# Reading an antibody interface with a Kineococcus N-acetyltransferase

Our starting design is an antibody Fv modelled against an N-acetyltransferase from Kineococcus. Its heavy chain sits mainly against an arginine-rich helix, while its light chain follows a strand and the loop beyond it.

Target sequence: MSTADDLVVTHDEQAHRWEGRLDGEVVALADYVPRGSSIAMVHTEVDPRHENQGLATKVVDAALADVRARGLKVVPACSFVRLHVRRHAEEYADIL

Starting design: VH: QVQLVQSGAEVKKPGASVKVSCKASGYTFTELDINWVRQAPGQGLEWMGWIWPELGFTDYAQKVQGRVTMTADTSTSTAYMDLRSLRSDDTAVYYCAREYDYGDSTMFDVWGQGTTVTVSS VL: DIVMTQTPLSLSVTPGQPASISCKSSQSLYLRDNRYALYWYLQKPGQPPQLLIYEASNRFSGVPDRFSGSGSGTDFTLKISRVEAEDVGIYYCMQNGYSPYTFGQGTKVEIK

Here is the predicted structure of the unmutated complex.
């Protein structure tokens, strides 16, 4: 049985999204729009069959780490990412 | 009592700029985002963008990208929306709205009274 | 951009009768944990919009219990169990699950 700790997050560059998978099935996602040297994170979603597992936070954490590793900046455009970044502003200051 | 009080009506010519103010009171201004929404005469509501007052971060609707600047003055608890290169189809009532945090989601719980901007030659 | 489609666009109601407004989104507004990024606002004549329902089904503070919201996925409904004169205005659904935030076209509710 898969748990949130087993979530595998991959970046689909063509689809402009990060996808979180459990047992090969996409169960969480974070969409973005490219804006030059920054990216705007515009939507976050979790499969309703996986409620209360913190999957939205996990996929967004992985996405923001990827943004940092690529030397990009993030615009936290959707409400979930914006609240998440605001609650952790010191941690993400370098990519804002 | 939480309030957003906006500046008065403006009449502008095409090509000019307008700067609408939105003064907040009754809460800690830096804690919550301000969104701007406009409504052309007889039309529906159109979201324009938001500002995060503490850090000055913004995001704008594509339709106004490049012509709009949203700012915040934390010392006076006032948000501003500056729209440049005005066209006749920018004629609208401009609203500011507070985006209140509720759990992991948000809502526009308090709106300013609106500022009518008329663009005519 | 997420298209929000309201029906009907205009509604004339006898006082005391129910009213129902539909809002359909072009994509699911489900977020997580049985929560939906769908909101209902009322704009009374000459006033700014005011929040009625947040996250599809939750009544905002001070909103009378004759207002209720329901729905999931892409299909949402606002109901007024007994329309009163003060309920006249334009009702908008709105989504904030995707950027940019978008509104429905509005539904004008009148008393006949």
């Amino acid at each position: 049985m898969s748990t949130a700790d087993d979530l595998v997050v991959t970046h689909d560059e063509q689809a402009h999204r990060w996808e979180g998978r459990l047992d090969g099935e996409v169960v969480a996602l974070a969409d973005y729009v490219p804006r030059g040297s920054s990216i705007a994170m515009v939507h976050t979603e979790v499969d309703p069959r996986h409620e209360n597992q913190g999957l939205a936070t996990k996929v967004v954490d992985a996405a923001l780490a990827d943004v940092r590793a690529r030397g990009l900046k993030v615009v936290p455009a959707c409400s979930f990412v914006r609240l998440h970044v605001r609650r952790h502003a010191e941690e993400y200051a370098d990519i804002l | 009592q939480v309030q957003l009080v906006q500046s008065g009506a403006e009449v502008k010519k095409p090509g000019a700029s307008v700067k609408v103010s939105c003064k907040a009171s009754g809460y800690t201004f830096t804690e919550l985002d301000i969104n701007w929404v406009r409504q052309a005469p007889g039309q529906g509501l159109e979201w324009m963008g938001w500002i995060w007052p503490e850090l000055g971060f913004t995001d704008y609707a594509q339709k106004v990208q490049g012509r709009v600047t949203m700012t915040a003055d934390t010392s006076t608890s006032t948000a501003y929306m500056d729209l440049r290169s005005l066209r006749s189809d920018d004629t609208a009532v401009y609203y500011c709205a507070r985006e209140y945090d509720y759990g992991d989601s948000t809502m526009f719980d308090v709106w300013g009274q609106g500022t009518t901007v008329t663009v005519s030659s | 951009d997420i298209v929000m489609t309201q029906t009907p666009l205009s509604l004339s109601v006898t006082p005391g009768q129910p009213a129902s407004i539909s809002c359909k989104s072009s994509q699911s507004l489900y977020l997580r944990d049985n929560r939906y990024a769908l909101y209902w606002y009322l704009q009374k004549p000459g006033q700014p919009p005011q929040l009625l329902i947040y996250e599809a089904s939750n009544r905002f503070s001070g909103v009378p219990d004759r207002f209720s919201g329901s729905g999931s996925g892409t299909d949402f409904t606002l109901k007024i169990s007994r329309v009163e004169a003060e309920d006249v205005g334009i009702y908008y659904c709105m989504q904030n699950g995707y950027s940019p935030y978008t509104f429905g076209q509005g539904t004008k509710v009148e008393i006949k």

Numbering runs sequentially along each chain, without an antibody scheme. Heavy-chain Asp33, Glu99, Asp101 and Asp104 form salt bridges with the helix's Arg82, Arg86 and Arg87, and heavy-chain Trp50, Trp52 and Phe57 supply aromatic packing. Light-chain Leu31 and Ser99 hydrogen-bond to the target strand, backbone to backbone.

All structures and binding effects here are computed, and experiments would have to confirm them. Each candidate makes one replacement in the best design so far, and only improvements are carried forward.

## 1. Heavy-chain E99Y

We begin in CDR-H3, where Glu99 forms a salt bridge with target Arg82. With tyrosine there, the candidate is predicted to bind far worse.

No reliable pose emerges, so we have no new contacts to inspect. Losing the charge and adding a bulky ring are both plausible causes.

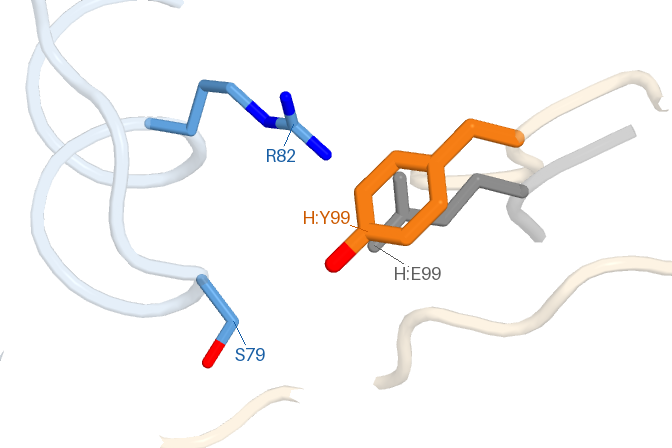
Heavy-chain E99Y beside target Ser79 and Arg82, with the old side chain gray, the new one orange and target residues blue. In every panel, a dashed line is a polar contact in that particular model; only those that persist from model to model count as bonds in the text.

## 2. Light-chain S99F

Ser99, in CDR-L3, pairs its backbone with that of target Val42 and rests against Val42 and Ala77. Predicted affinity is lower with phenylalanine.

The ring keeps those neighbours, but the hydrogen bond disappears. A large side chain probably pushes the backbones out of alignment.

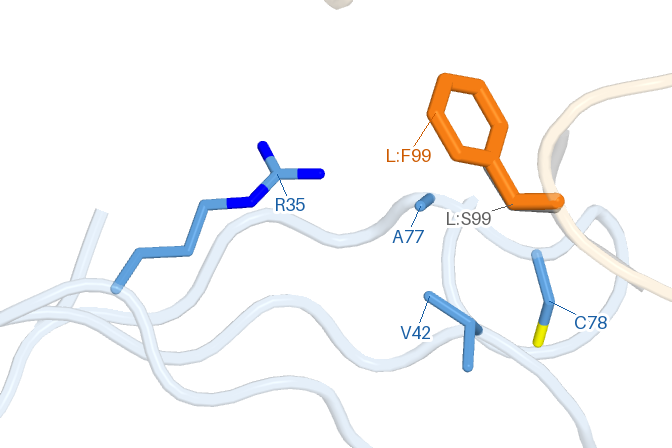
Light-chain S99F with target Arg35, Val42, Ala77 and Cys78.

## 3. Light-chain Y30S

In CDR-L1, Tyr30 lies against target Pro48. The serine candidate scores below the starting design.

Serine loses the proline and only grazes target Glu45. Aromatic rings pack well against proline, and serine seems too small to substitute.

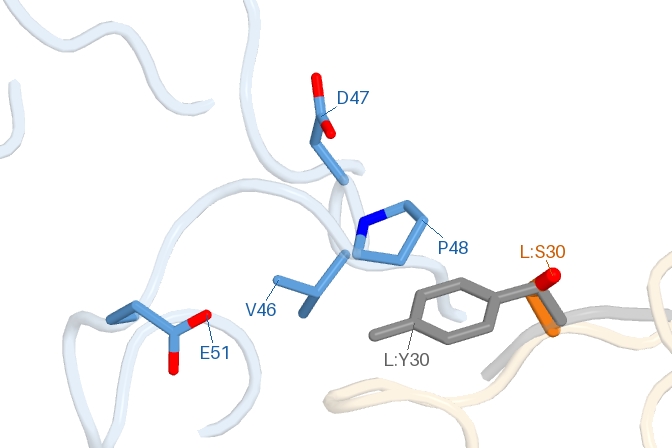
Light-chain Y30S with target Val46, Asp47, Pro48 and Glu51.

## 4. Light-chain Y98R

Tyr98 of CDR-L3 both leans on and hydrogen-bonds to target His43. Arginine is predicted to be tolerated, with no clear gain, so tyrosine stays.

Arginine still lies against His43 but exchanges the hydrogen bond for a salt bridge with target Asp31. It looks like an even trade.

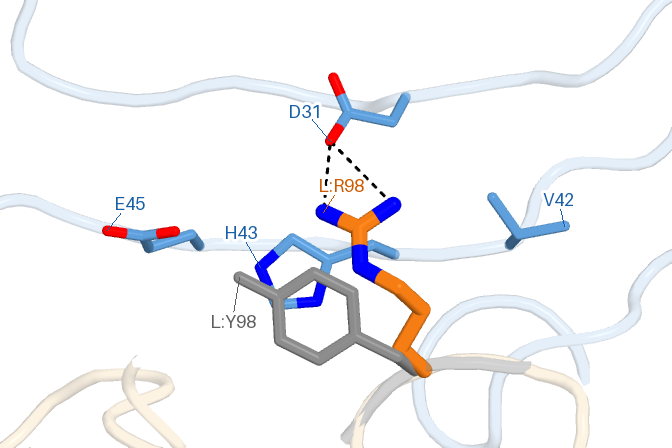
Light-chain Y98R with target Asp31, Val42, His43 and Glu45.

## 5. Heavy-chain D104H

Back in CDR-H3, Asp104 pairs its charge with target Arg87. With histidine, predicted affinity is about the same.

The salt bridge goes, leaving only a faint touch on target Leu83 and Arg87. This pairing apparently contributes little, as often happens when water competes for the charges.

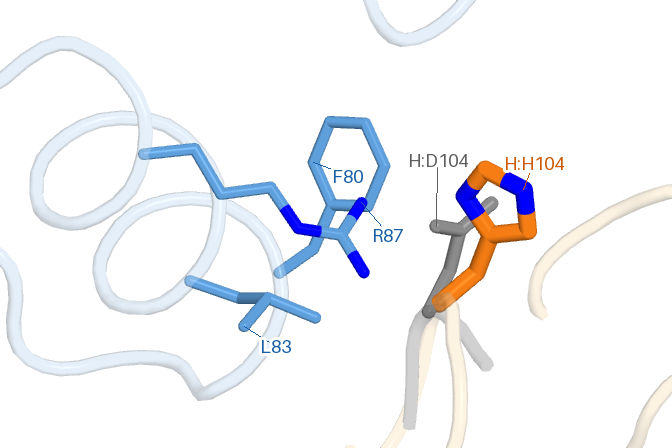
Heavy-chain D104H with target Phe80, Leu83 and Arg87.

## 6. Light-chain R32F

Although charged, Arg32 of CDR-L1 meets the target by packing against Val46 and Phe80. Phenylalanine scores about level with it.

The ring keeps these contacts and reaches target Ala56, suggesting that the position needs packing surface more than charge. The starting design remains the best design so far.

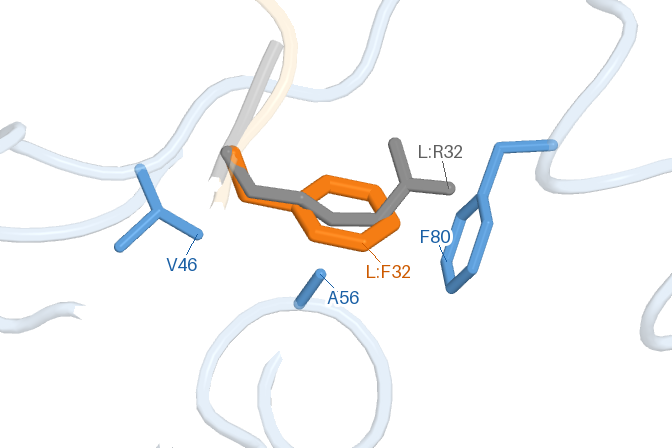
Light-chain R32F with target Val46, Ala56 and Phe80.

## 7. Heavy-chain S105G

Ser105, in CDR-H3, just brushes target Leu83. The glycine candidate is predicted to bind better, and it becomes the best design so far.

Glycine's own contact is equally slight. Elsewhere, though, heavy-chain Trp52 reaches target Ala89, and heavy-chain Asp101 gains a salt bridge with target Arg87. Glycine's backbone freedom may let the loop settle more comfortably against the helix.

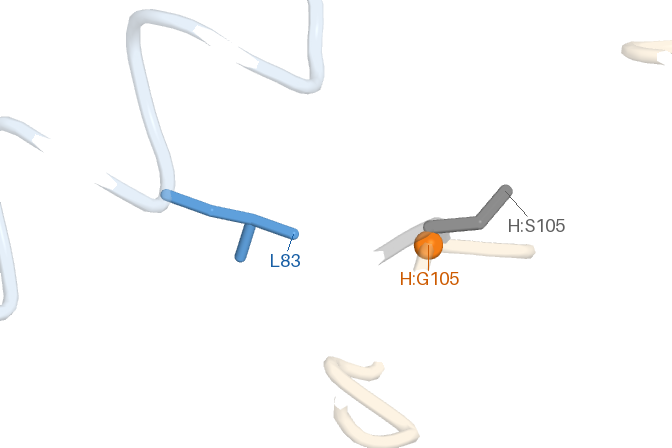
Heavy-chain S105G with target Leu83.

## 8. Heavy-chain W50E

Now consider CDR-H2, where Trp50 presses against target Pro76 and Arg82. Glutamate is predicted to destabilize the complex severely.

The antibody can no longer be placed with confidence. An acid near arginine may sound attractive, but it probably cannot replace the broad indole surface, which may also support the antibody's own loops.

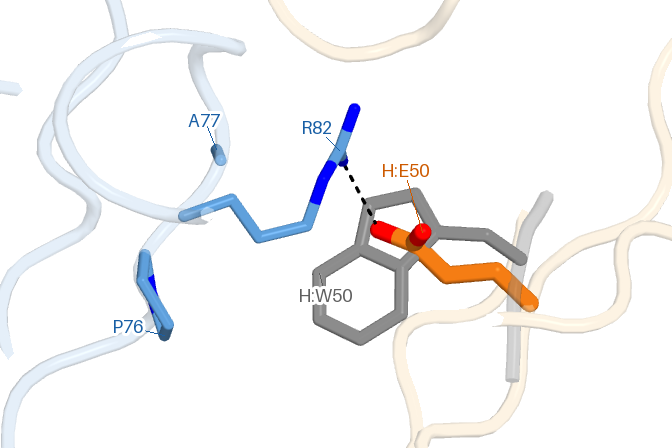
Heavy-chain W50E with target Pro76, Ala77 and Arg82.

## 9. Light-chain Y101T

Tyr101, in CDR-L3, hydrogen-bonds to target Arg82. Threonine leaves predicted affinity essentially unchanged and is not carried forward.

It makes no persistent target contact. Heavy-chain Trp52 also loses target Ala89, and light-chain Asn96 loses a backbone hydrogen bond to target Ser79. The contacts do not explain why this costs so little.

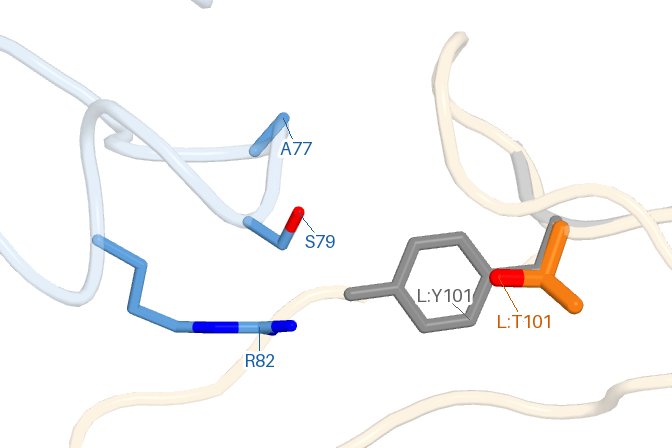
Light-chain Y101T with target Ala77, Ser79 and Arg82.

## 10. Light-chain L31P

Leu31 ties the CDR-L1 backbone to that of target Val46. Proline is predicted to be tolerated, though without an advantage, so we keep leucine.

Proline has no amide hydrogen to donate, and the bond vanishes. Light-chain Arg32 lets go of Val46, and light-chain Asp33 of target Asn52. Meanwhile, light-chain Asn34 meets target Glu51, and heavy-chain Glu31 and Asp33 gain contacts with target Arg86. These gains may offset the losses.

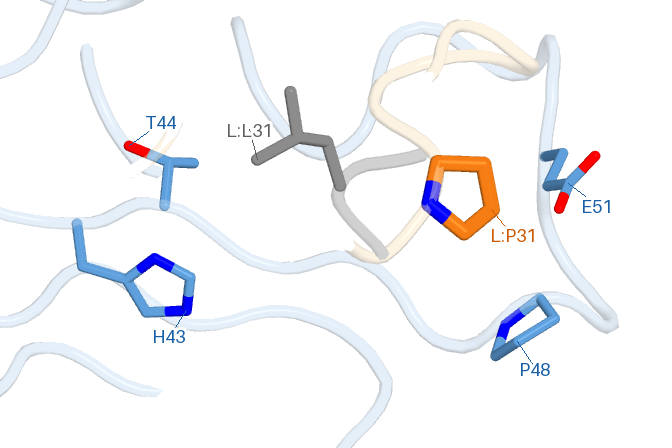
Light-chain L31P with target His43, Thr44, Pro48 and Glu51.

## 11. Light-chain Y101H

We return to Tyr101 and its hydrogen bond with target Arg82. With histidine, the candidate scores below the best design so far.

Histidine hardly reaches Arg82, and heavy-chain Trp52 loses target Ala89. Yet threonine gives up the same interactions without a penalty. The cost may therefore come from histidine itself, perhaps a polar ring poorly accommodated beside the arginine.

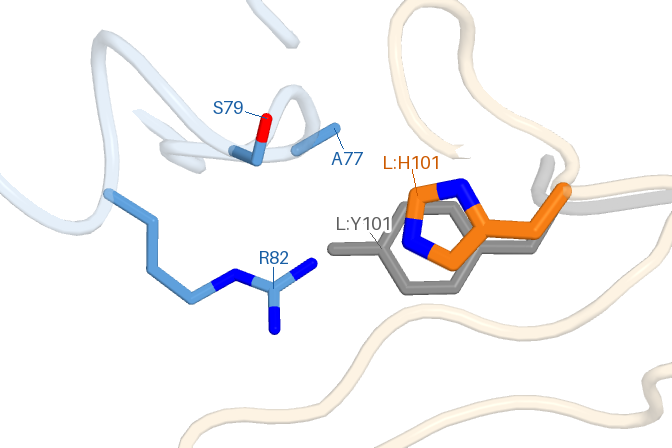
Light-chain Y101H with target Ala77, Ser79 and Arg82.

## 12. Light-chain A37S

Ala37, in CDR-L1, has no lasting contact with the target. Serine is predicted to be advantageous, and it joins heavy-chain S105G in the best design so far.

Serine has no lasting contact either, but target Arg86 gains a hydrogen bond from the heavy-chain Glu31 backbone and packing from heavy-chain Asp33. An indirect shift in seating is possible. However, the same contacts appear with the neutral light-chain L31P, so they are an incomplete explanation.

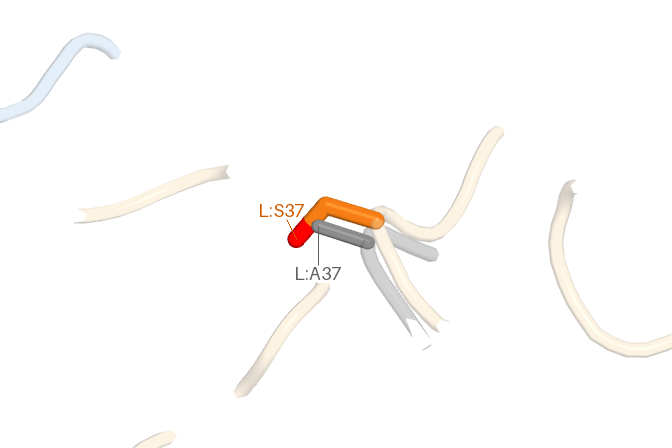
Light-chain A37S, with no target residue near enough to be drawn.

## 13. Light-chain R32K

Here Arg32, which rests on target Val46 and Phe80, becomes lysine. The replacement is predicted to be damaging.

Lysine only skims Phe80, and light-chain Leu31 loses its backbone bond to Val46. Light-chain Tyr30 gains contact with target Glu51, but light-chain Asp33 also comes close to that like charge. Heavy-chain Phe57 slips off target Val75 and Pro76. Recall that phenylalanine is tolerated here: a flat group, whether guanidinium or aromatic, seems to matter more than charge.

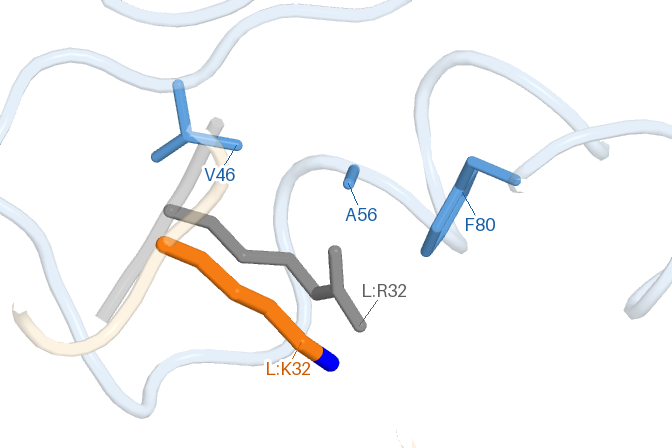
Light-chain R32K with target Val46, Ala56 and Phe80.

## 14. Heavy-chain W52D

Trp52 of CDR-H2 now spans target Val85, Arg86, Ala89 and Leu96. Predicted affinity is far lower with aspartate.

Aspartate does form a salt bridge with Arg86, but the ring's packing is gone. Heavy-chain Asp33, Trp50 and Phe57 also lose packing against target Arg86, Pro76 and Val75, respectively. A charge pair apparently cannot make up for uncovering this largely nonpolar patch.

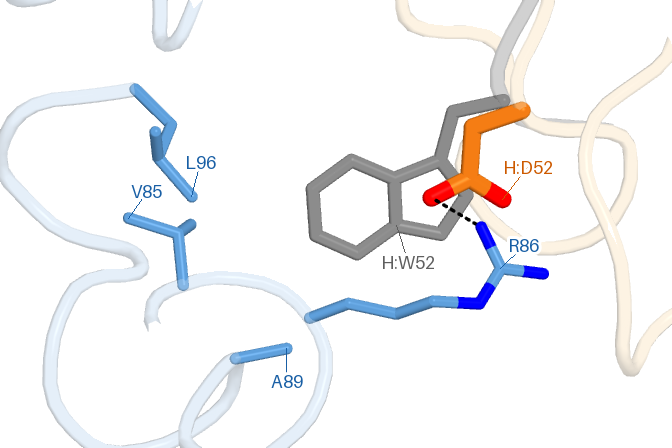
Heavy-chain W52D with target Val85, Arg86, Ala89 and Leu96.

## 15. Heavy-chain F57I

In the same loop, Phe57 touches target Val75, Pro76 and Leu96. Isoleucine is predicted to stabilize the complex, and we keep it.

It retains only the contact with Leu96, so the contacts alone do not explain the gain. A smaller, branched side chain may fit more easily beside the heavy-chain tryptophans.

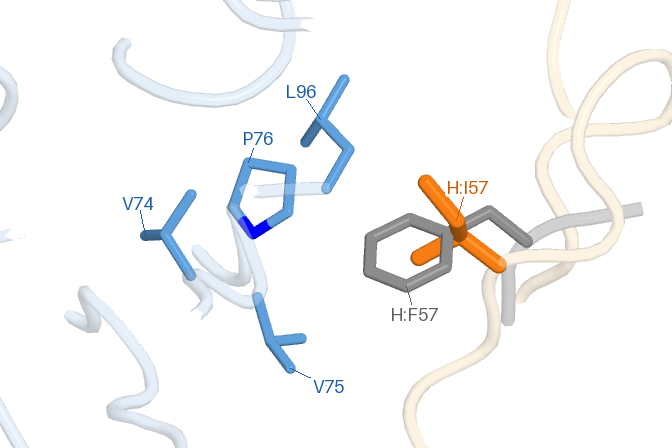
Heavy-chain F57I with target Val74, Val75, Pro76 and Leu96.

## What this target wants from a binder

The best design overall combines heavy-chain S105G+F57I with light-chain A37S. It has a confidently modelled interface and is predicted to bind far better than the start.

Final design: VH: QVQLVQSGAEVKKPGASVKVSCKASGYTFTELDINWVRQAPGQGLEWMGWIWPELGITDYAQKVQGRVTMTADTSTSTAYMDLRSLRSDDTAVYYCAREYDYGDGTMFDVWGQGTTVTVSS VL: DIVMTQTPLSLSVTPGQPASISCKSSQSLYLRDNRYSLYWYLQKPGQPPQLLIYEASNRFSGVPDRFSGSGSGTDFTLKISRVEAEDVGIYYCMQNGYSPYTFGQGTKVEIK

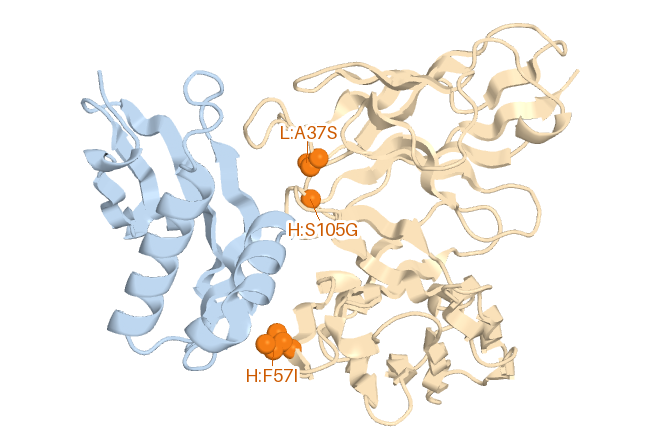
The whole final complex, with the target pale blue, the binder pale orange and side chains that differ from the start as orange spheres.

On the heavy chain, the predictions favor Glu99 opposite target Arg82, with broad rings at Trp50 and Trp52 covering target Pro76 and the helix. Heavy-chain Asp33, Asp59 and Asp101 also pair with target arginines, though no candidate tests them, while the charge at Asp104 appears dispensable.

On the light chain, they favor a small Ser99 that preserves backbone pairing with target Val42, an aromatic Tyr30 against target Pro48, and a flat group at position 32 over target Val46 and Phe80. Where direct contact is sparse, they prefer glycine at heavy-chain 105, isoleucine at heavy-chain 57 and serine at light-chain 37.

They disfavor a bulky ring at position 99 of either chain, serine at light-chain 30, lysine at light-chain 32 and histidine at light-chain 101. And however many arginines this target displays, the predictions argue strongly against trading either interface tryptophan for an acid.